Target, a putative 8-oxo-dGTP diphosphatase from Actinomycetes: MQTNPGCVAVILTSRQEIILQHRDDKPEICWPGYWSLPGGGAEPGETPMDTVLREIKEETGVVPDEIAEVPVTPYEPAKNPPHVFLGSWDGAEQDLVLGEGQALRLFPMSQLPQKMPPHIRHYIDQLIRGVTES

Starting binder, a nanobody (VHH): QVQLQESGGGLVQAGGSLRLSCAKSGRGLGQNTMGWFRQAPGKEREFVAAILMFVGLTNYADSVKGRFTILRDKGMNTAYLQMNSLEPEDTAVYYCAAGAYLSDDEEGWNFWGQGTQVTVSS

Here is the predicted structure of the unmutated complex.
Amino acid sequence: MQTNPGCVAVILTSRQEIILQHRDDKPEICWPGYWSLPGGGAEPGETPMDTVLREIKEETGVVPDEIAEVPVTPYEPAKNPPHVFLGSWDGAEQDLVLGEGQALRLFPMSQLPQKMPPHIRHYIDQLIRGVTES
Amino acid sequence: QVQLQESGGGLVQAGGSLRLSCAKSGRGLGQNTMGWFRQAPGKEREFVAAILMFVGLTNYADSVKGRFTILRDKGMNTAYLQMNSLEPEDTAVYYCAAGAYLSDDEEGWNFWGQGTQVTVSS
């Protein structure tokens, strides 16, 4: 399911956890049943920051304490990567509000799930490379 | 354009403490991590510590673990290096750096300060 570049957010807690969304098992969506980042496509008139803040709130109930866009290298050379944002939030898993998908979880960055889209794993690994080696 | 300014260096006796500060001004992509490197006379510059400014995740060189602490201002514009139990071998010019990733090599660190001297006397 190829779309124009959207926005995704890597949201981390001070406990070294990341928010991931378990995608629905519907066969008509991309990556059914996989764990992915909150995010989505722009609505008319939105900046990437507008988009990512709206999607995070809608999908997870989270308002990040801090957030900024970060550069990433493309996963596939022929495709533009999404706008990737790095943010912070220190709530607990029970404070997440599921707005889309099957589930929301905080995963320790050292124990990310195996079922992740490869491009999503690429962006996460790129941003936190030094942290994952312990 | 991002600019970094270090302060807090000086002369200290072995066993003492010192706190370095690094103030970041300006904005740009790829500056979510701040860190410290150091260069002793006759040696290559080496990694000391880094912090992911948004969440406070840290990485330390083995030689400083337990003695140095990297800290951040919640405003994401200032990083600090608290150096305790200083030893003569900690004598070096300490450079602040900013980059995109929490890396222990110089690749990925795009902005550098001018350096501040730390001298630890025996």

The target site combined a strand surface around Leu12, Glu66 and Leu86, a loop carrying Val70 and Pro71, and a helix end where Gln126 and Leu127 led toward Arg129. The nanobody's CDR2 lay against the strands, while CDR3 met the loop and helix. Residues are numbered sequentially along each chain, without an antibody scheme.

Every structure here was predicted, and every binding outcome was computed from those structures rather than measured. Each mutant was compared with the parent sequence, the best nanobody up to that point.

## Mutant 1: position 57

Changing leucine 57 to glutamine weakened the modelled interaction. In CDR2, Leu57 had rested against the target's Gln16, Met109 and Val131, whereas the mutant could not be placed reliably. A polar amide probably suited this largely greasy patch less well.

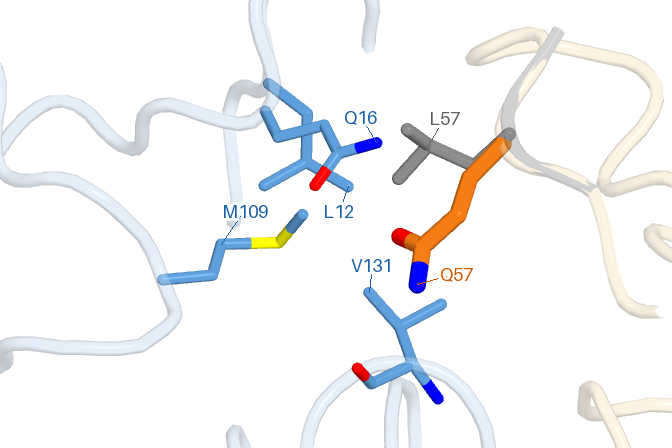
Leucine 57 to glutamine, overlaid on the parent pose, with the old side chain gray, the new one orange, and target Leu12, Gln16, Met109 and Val131 blue. Here and below, any dashes link polar atoms that lie close in one sampled model; the text follows the consensus of the predictions, so the two can differ.

## Mutant 2: position 54

Computed binding went down with phenylalanine 54 to tryptophan. The original CDR2 ring had covered target Glu66, Ile67, Ala68 and Leu86. No dependable pose emerged with tryptophan, whose larger indole may have been hard to accommodate against the strands.

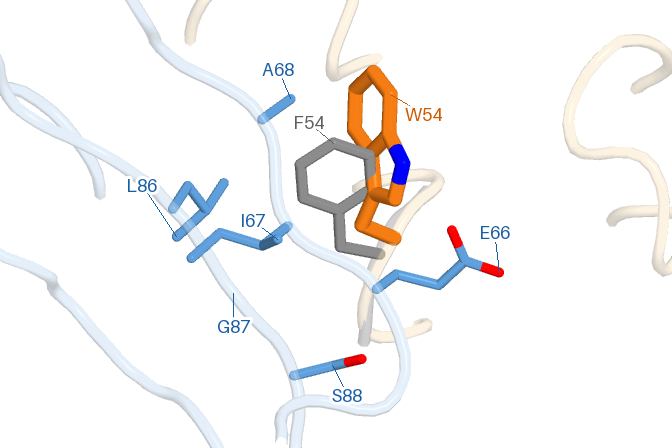
Phenylalanine 54 to tryptophan, beside target Glu66, Ile67, Ala68 and Leu86.

## Mutant 3: position 52

Leucine 52 to threonine, in CDR2, lowered computed binding. Leu52 had leaned on target Leu86, and the mutant's placement was uncertain. Threonine is shorter and more polar, so it plausibly could not maintain that hydrophobic contact.

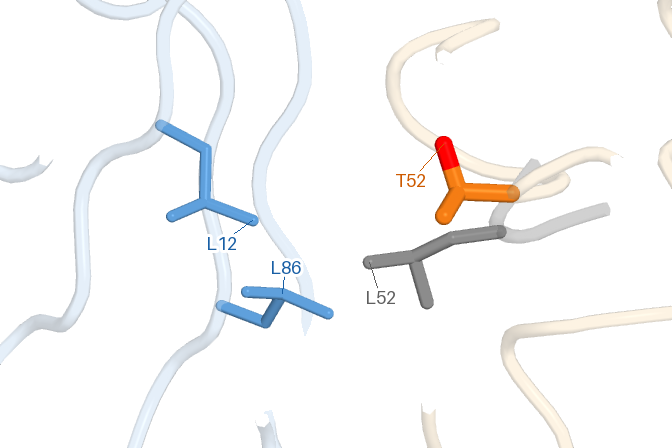
Leucine 52 to threonine, near target Leu12 and Leu86.

## Mutant 4: position 54

With phenylalanine 54 to isoleucine, the modelled interaction got stronger. Isoleucine kept the contact with target Leu86, gave up Glu66, Ile67 and Ala68, and reached Ser88. Elsewhere, binder Asp105 gained a salt bridge to target Arg129. The strands apparently did not require an aromatic ring, although the benefit may have been partly indirect. This mutant became the parent sequence.

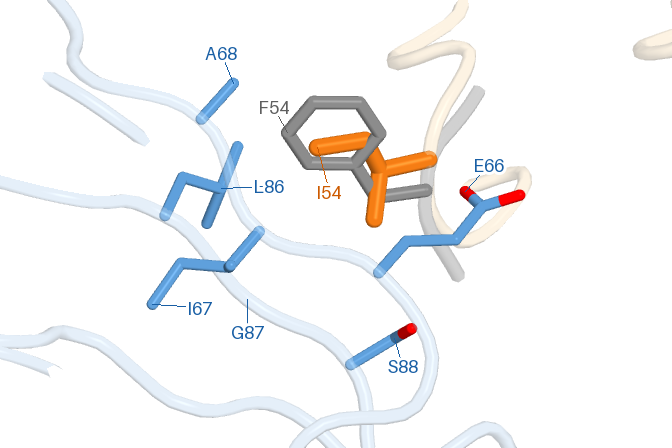
Phenylalanine 54 to isoleucine, with target Glu66 to Ala68 and Leu86 to Ser88.

## Mutant 5: positions 31 and 54

Together, glutamine 31 to aspartate and isoleucine 54 to methionine raised computed binding. Position 31, in CDR1, had no lasting target contact before or after. Met54 retained target Leu86 and Ser88 and added Glu66, Ile67 and Gly87, while binder Tyr101 gained a hydrogen bond to the backbone of target Pro71.

A flexible methionine spreading across the strands was a plausible explanation, but the two mutations' contributions could not be separated. Both were carried forward.

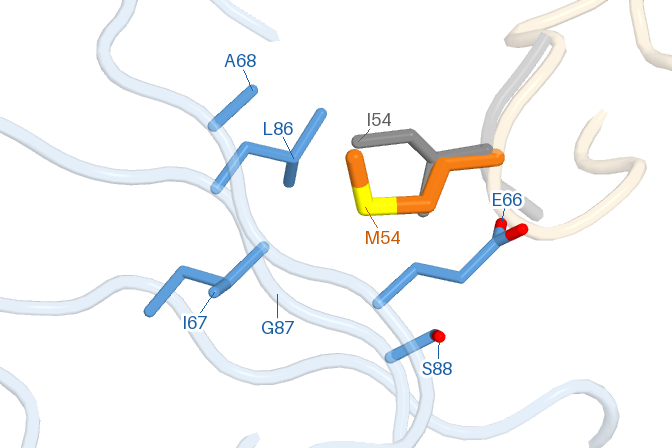
Isoleucine 54 to methionine, against target Glu66, Ile67, Leu86, Gly87 and Ser88.

## Mutant 6: positions 32 and 103

Pairing asparagine 32 to glutamate with serine 103 to proline made the modelled interaction much weaker. In CDR1, Asn32 had touched target Val70, but glutamate found no regular partner. In CDR3, position 103 traded a glancing contact with target Arg129 for one with Ile128, and the nanobody adopted a different pose. The new charge, proline's backbone restriction, or both could have been responsible.

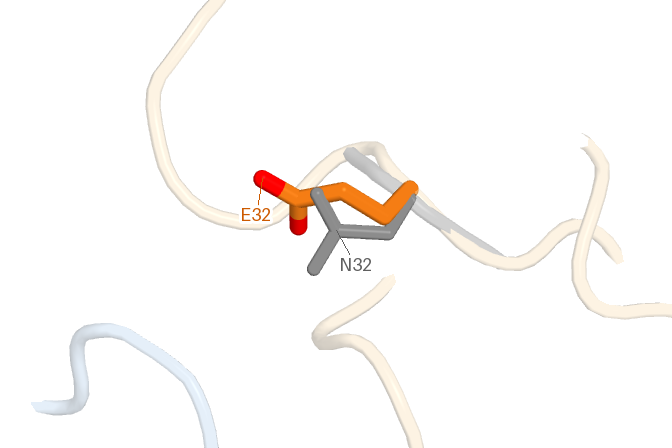
Asparagine 32 to glutamate, with the old binder overlaid on the new pose and no target residue near enough to draw.

## Mutant 7: positions 32 and 101

Computed binding fell sharply with asparagine 32 to phenylalanine and tyrosine 101 to histidine. Asn32 had met target Val70. Tyr101, in CDR3, had nestled against target Pro71, Gln126 and Leu127, hydrogen bonding to Gln126 and the Pro71 backbone. The mutant had no trustworthy pose. Histidine may have been too short to bridge loop and helix, though added bulk at position 32 could also have mattered.

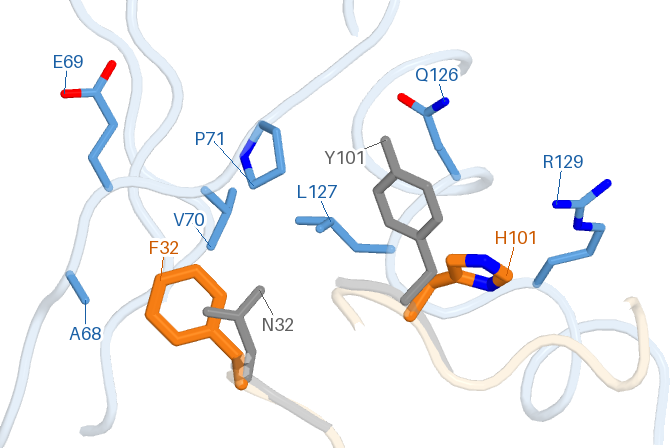
Tyrosine 101 to histidine and asparagine 32 to phenylalanine, overlaid on the parent pose near target Val70, Pro71, Gln126 and Leu127.

## Mutant 8: position 59

Asparagine 59 to serine left computed binding about level. This CDR2 asparagine had sat against target Gly130, which the shorter serine only grazed. That contact seemed to contribute little, and the parent sequence kept Asn59.

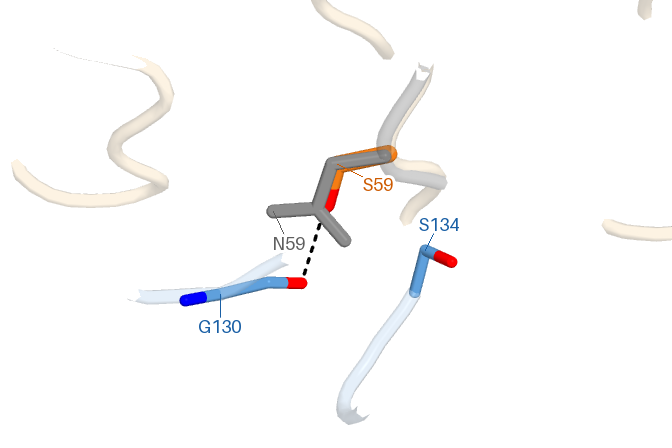
Asparagine 59 to serine, near target Gly130 and Ser134.

## Mutant 9: position 101

The modelled interaction became far weaker on changing tyrosine 101 to glutamate. Tyrosine had linked target Pro71 with Gln126 and Leu127 through packing and hydrogen bonds, while the glutamate mutant could not be positioned with confidence. This single mutation isolated the importance of Tyr101. A charged carboxylate offers neither a broad ring nor a hydrogen bond donor, which probably explained the loss.

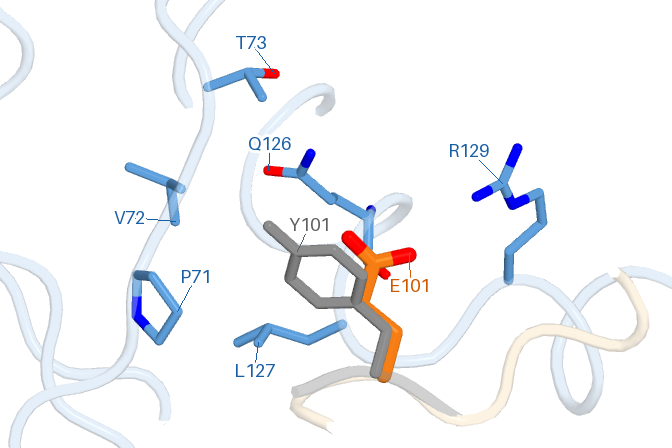
Tyrosine 101 to glutamate, overlaid on the parent pose among target Pro71, Gln126, Leu127 and Arg129.

## Mutant 10: positions 102 and 103

Leucine 102 to phenylalanine, combined with serine 103 to aspartate, reduced computed binding. Leu102 had formed a backbone-to-backbone hydrogen bond with target Leu127, whereas Phe102 lay against target Val131. Asp103 lost serine's faint contact with target Arg129, and binder Leu29 picked up target Val70. The new packing may not have compensated for the CDR3 backbone bond, but neither mutation was tested alone.

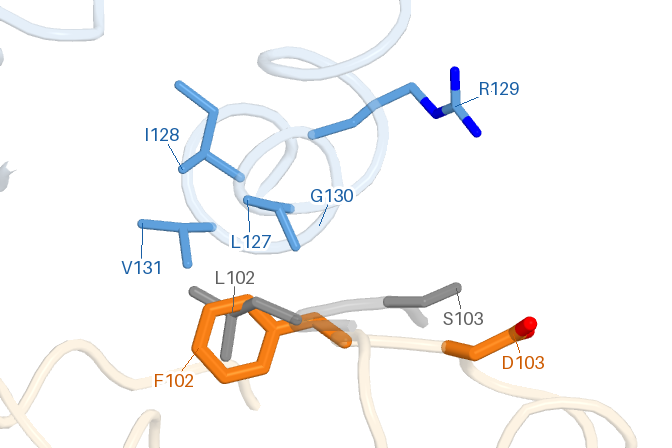
Leucine 102 to phenylalanine and serine 103 to aspartate, alongside target Leu127 through Val131.

## Mutant 11: position 54

Changing methionine 54 to phenylalanine, the starting residue, sent computed binding down. The ring kept target Glu66, Ile67 and Leu86 but exchanged Gly87 and Ser88 for Ala68. Binder Asn32 also lost target Val70, and binder Leu102 lost its backbone bond to target Leu127. Methionine was thus favored over phenylalanine in an otherwise identical sequence, perhaps because its flexibility let the other loops settle.

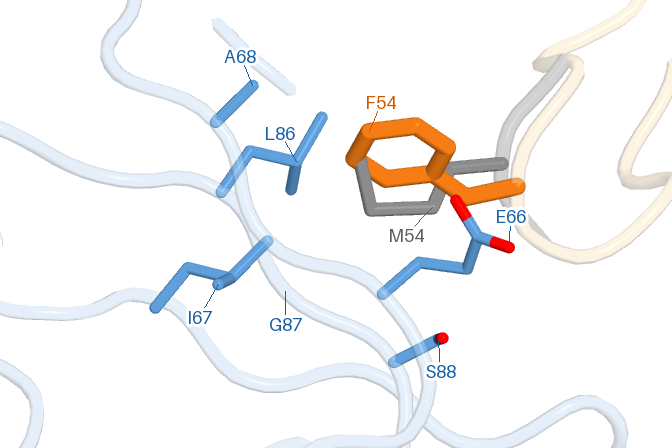
Methionine 54 to phenylalanine, beside target Glu66 to Ala68 and Leu86 to Ser88.

## Mutant 12: positions 57 and 108

Leucine 57 to isoleucine and glycine 108 to aspartate together strengthened the modelled interaction. Position 57 kept target Gln16 and exchanged Val131 for Leu12 and Met109. In CDR3, where Gly108 had made no persistent contact, Asp108 formed a salt bridge with target Arg129. Binder Leu29 also gained target Val70.

Both the hydrophobic fit of the differently branched isoleucine and the new charge pair could have helped, in unknown proportions. The two mutations entered the parent sequence.

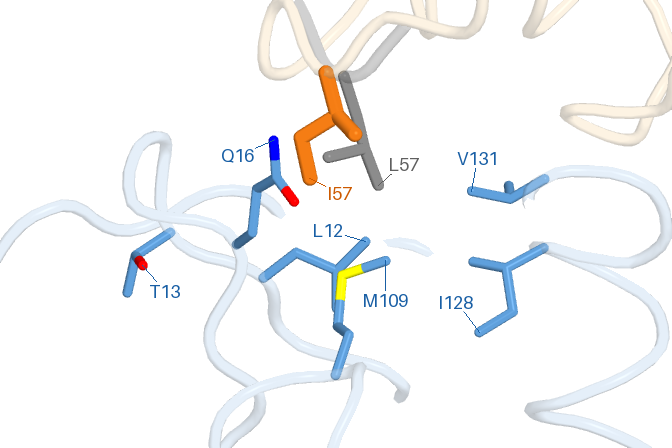
Leucine 57 to isoleucine, among target Leu12, Gln16, Met109 and Val131.

## Mutant 13: position 100

Alanine 100 to proline brought a large drop in computed binding. The small CDR3 alanine had fitted against target Pro71, but its replacement merely brushed target Leu127, and binder Leu29 lost target Val70. Proline's rigid ring may have distorted the backbone next to binder Tyr101.

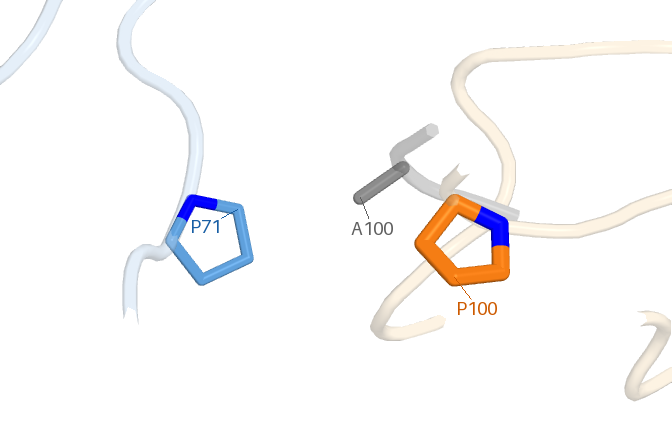
Alanine 100 to proline, next to target Pro71.

## Mutant 14: position 105

The modelled interaction was essentially unchanged by aspartate 105 to glutamate. Neither CDR3 side chain held a stable contact, so the earlier bridge from Asp105 to target Arg129 was already absent in this parent. Lengthening an unengaged acid apparently mattered little, and Asp105 stayed.

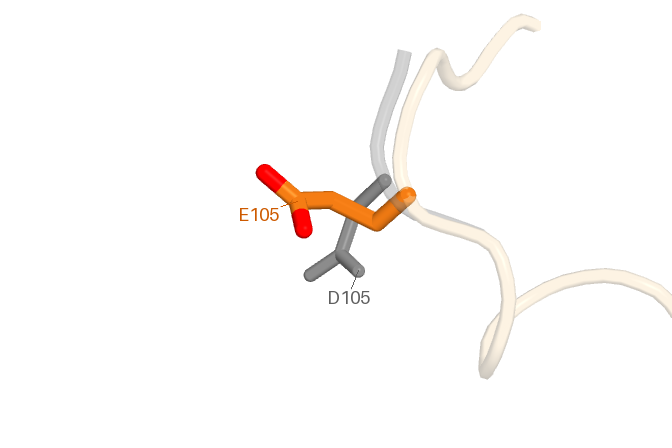
Aspartate 105 to glutamate, with no target residue close enough to show.

## Mutant 15: position 104

With aspartate 104 to serine, computed binding held roughly steady. This CDR3 position had no consistent target partner in either form, suggesting that its charge was dispensable. The mutation was not kept.

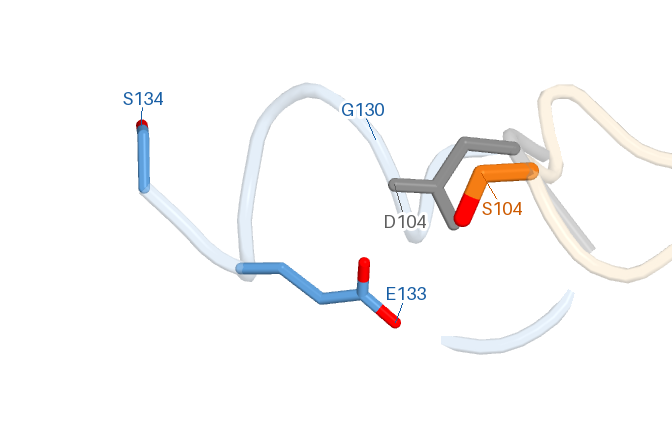
Aspartate 104 to serine, with target Gly130, Glu133 and Ser134.

## Mutant 16: position 52

Leucine 52 to alanine greatly weakened the modelled interaction. Leucine had pressed against target Leu86, and with only a methyl group in its place, no convincing pose was found. Taken with the threonine mutant, this suggested that position 52 needed a hydrophobic side chain long enough to reach the strand.

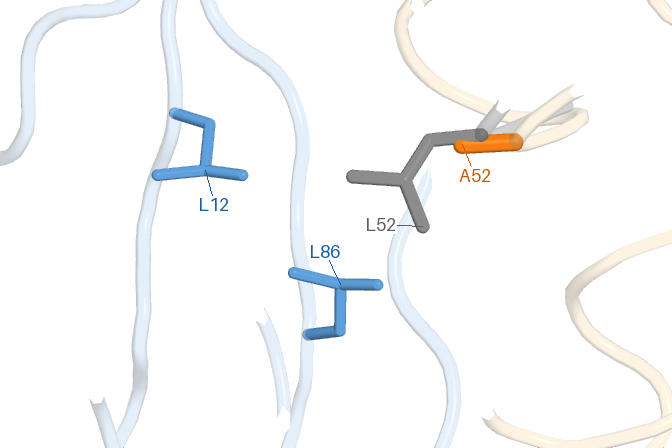
Leucine 52 to alanine, near target Leu12 and Leu86.

## Mutant 17: positions 29 and 105

Computed binding stayed about the same with leucine 29 to serine and aspartate 105 to glutamate. In CDR1, serine gave up leucine's contacts with target Val70 and Pro71, while position 105 remained unengaged. Since the glutamate had been neutral alone, the Leu29 packing appeared to add little. Neither mutation was retained.

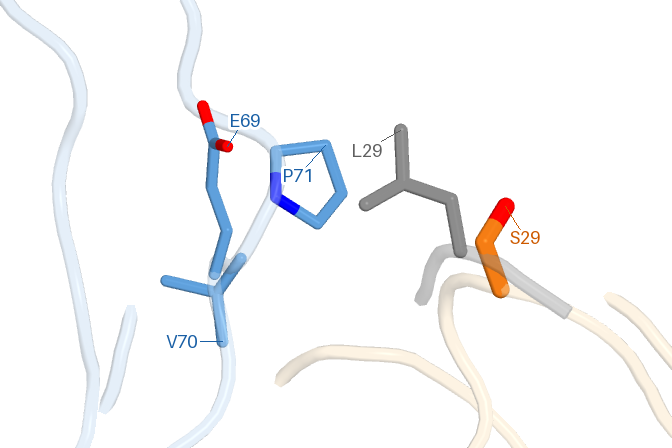
Leucine 29 to serine, beside target Glu69, Val70 and Pro71.

## The final design and the target's preferences

The best design was mutant 12: QVQLQESGGGLVQAGGSLRLSCAKSGRGLGDNTMGWFRQAPGKEREFVAAILMMVGITNYADSVKGRFTILRDKGMNTAYLQMNSLEPEDTAVYYCAAGAYLSDDEEDWNFWGQGTQVTVSS

Relative to the start, it carried glutamine 31 to aspartate, phenylalanine 54 to methionine, leucine 57 to isoleucine and glycine 108 to aspartate. Its modelled interaction was far stronger, and its interface was predicted with moderate confidence.

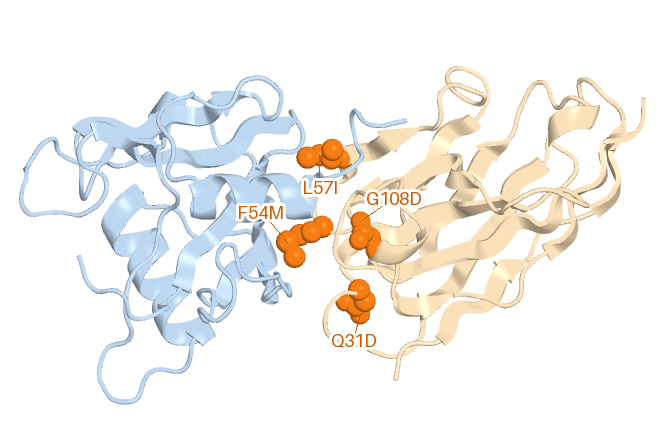
The final complex, with the target pale blue, the binder pale orange, and side chains that differ from the start as orange spheres.

In CDR2, the predictions favored nonaromatic hydrophobic side chains: Leu52 against target Leu86, flexible Met54 across the strands, and Ile57 beside target Leu12 and Met109. Binder Val55 also met target Leu12 and Ser88 but was never varied. In CDR3, they favored small Ala100 against target Pro71, Tyr101 bridging that loop and the helix, and the Leu102 backbone paired with target Leu127. An acid at binder position 108 complemented target Arg129, although Asp108 and Ile57 were supported only as a pair.

The predictions disfavored short side chains at binder position 52, aromatic rings at 54, glutamine at 57, proline at 100 and glutamate at 101. Double mutations involving 32, 102 or 103 also lowered computed binding, without isolating a cause. Positions 29, 59, 104 and 105 tolerated the substitutions tried.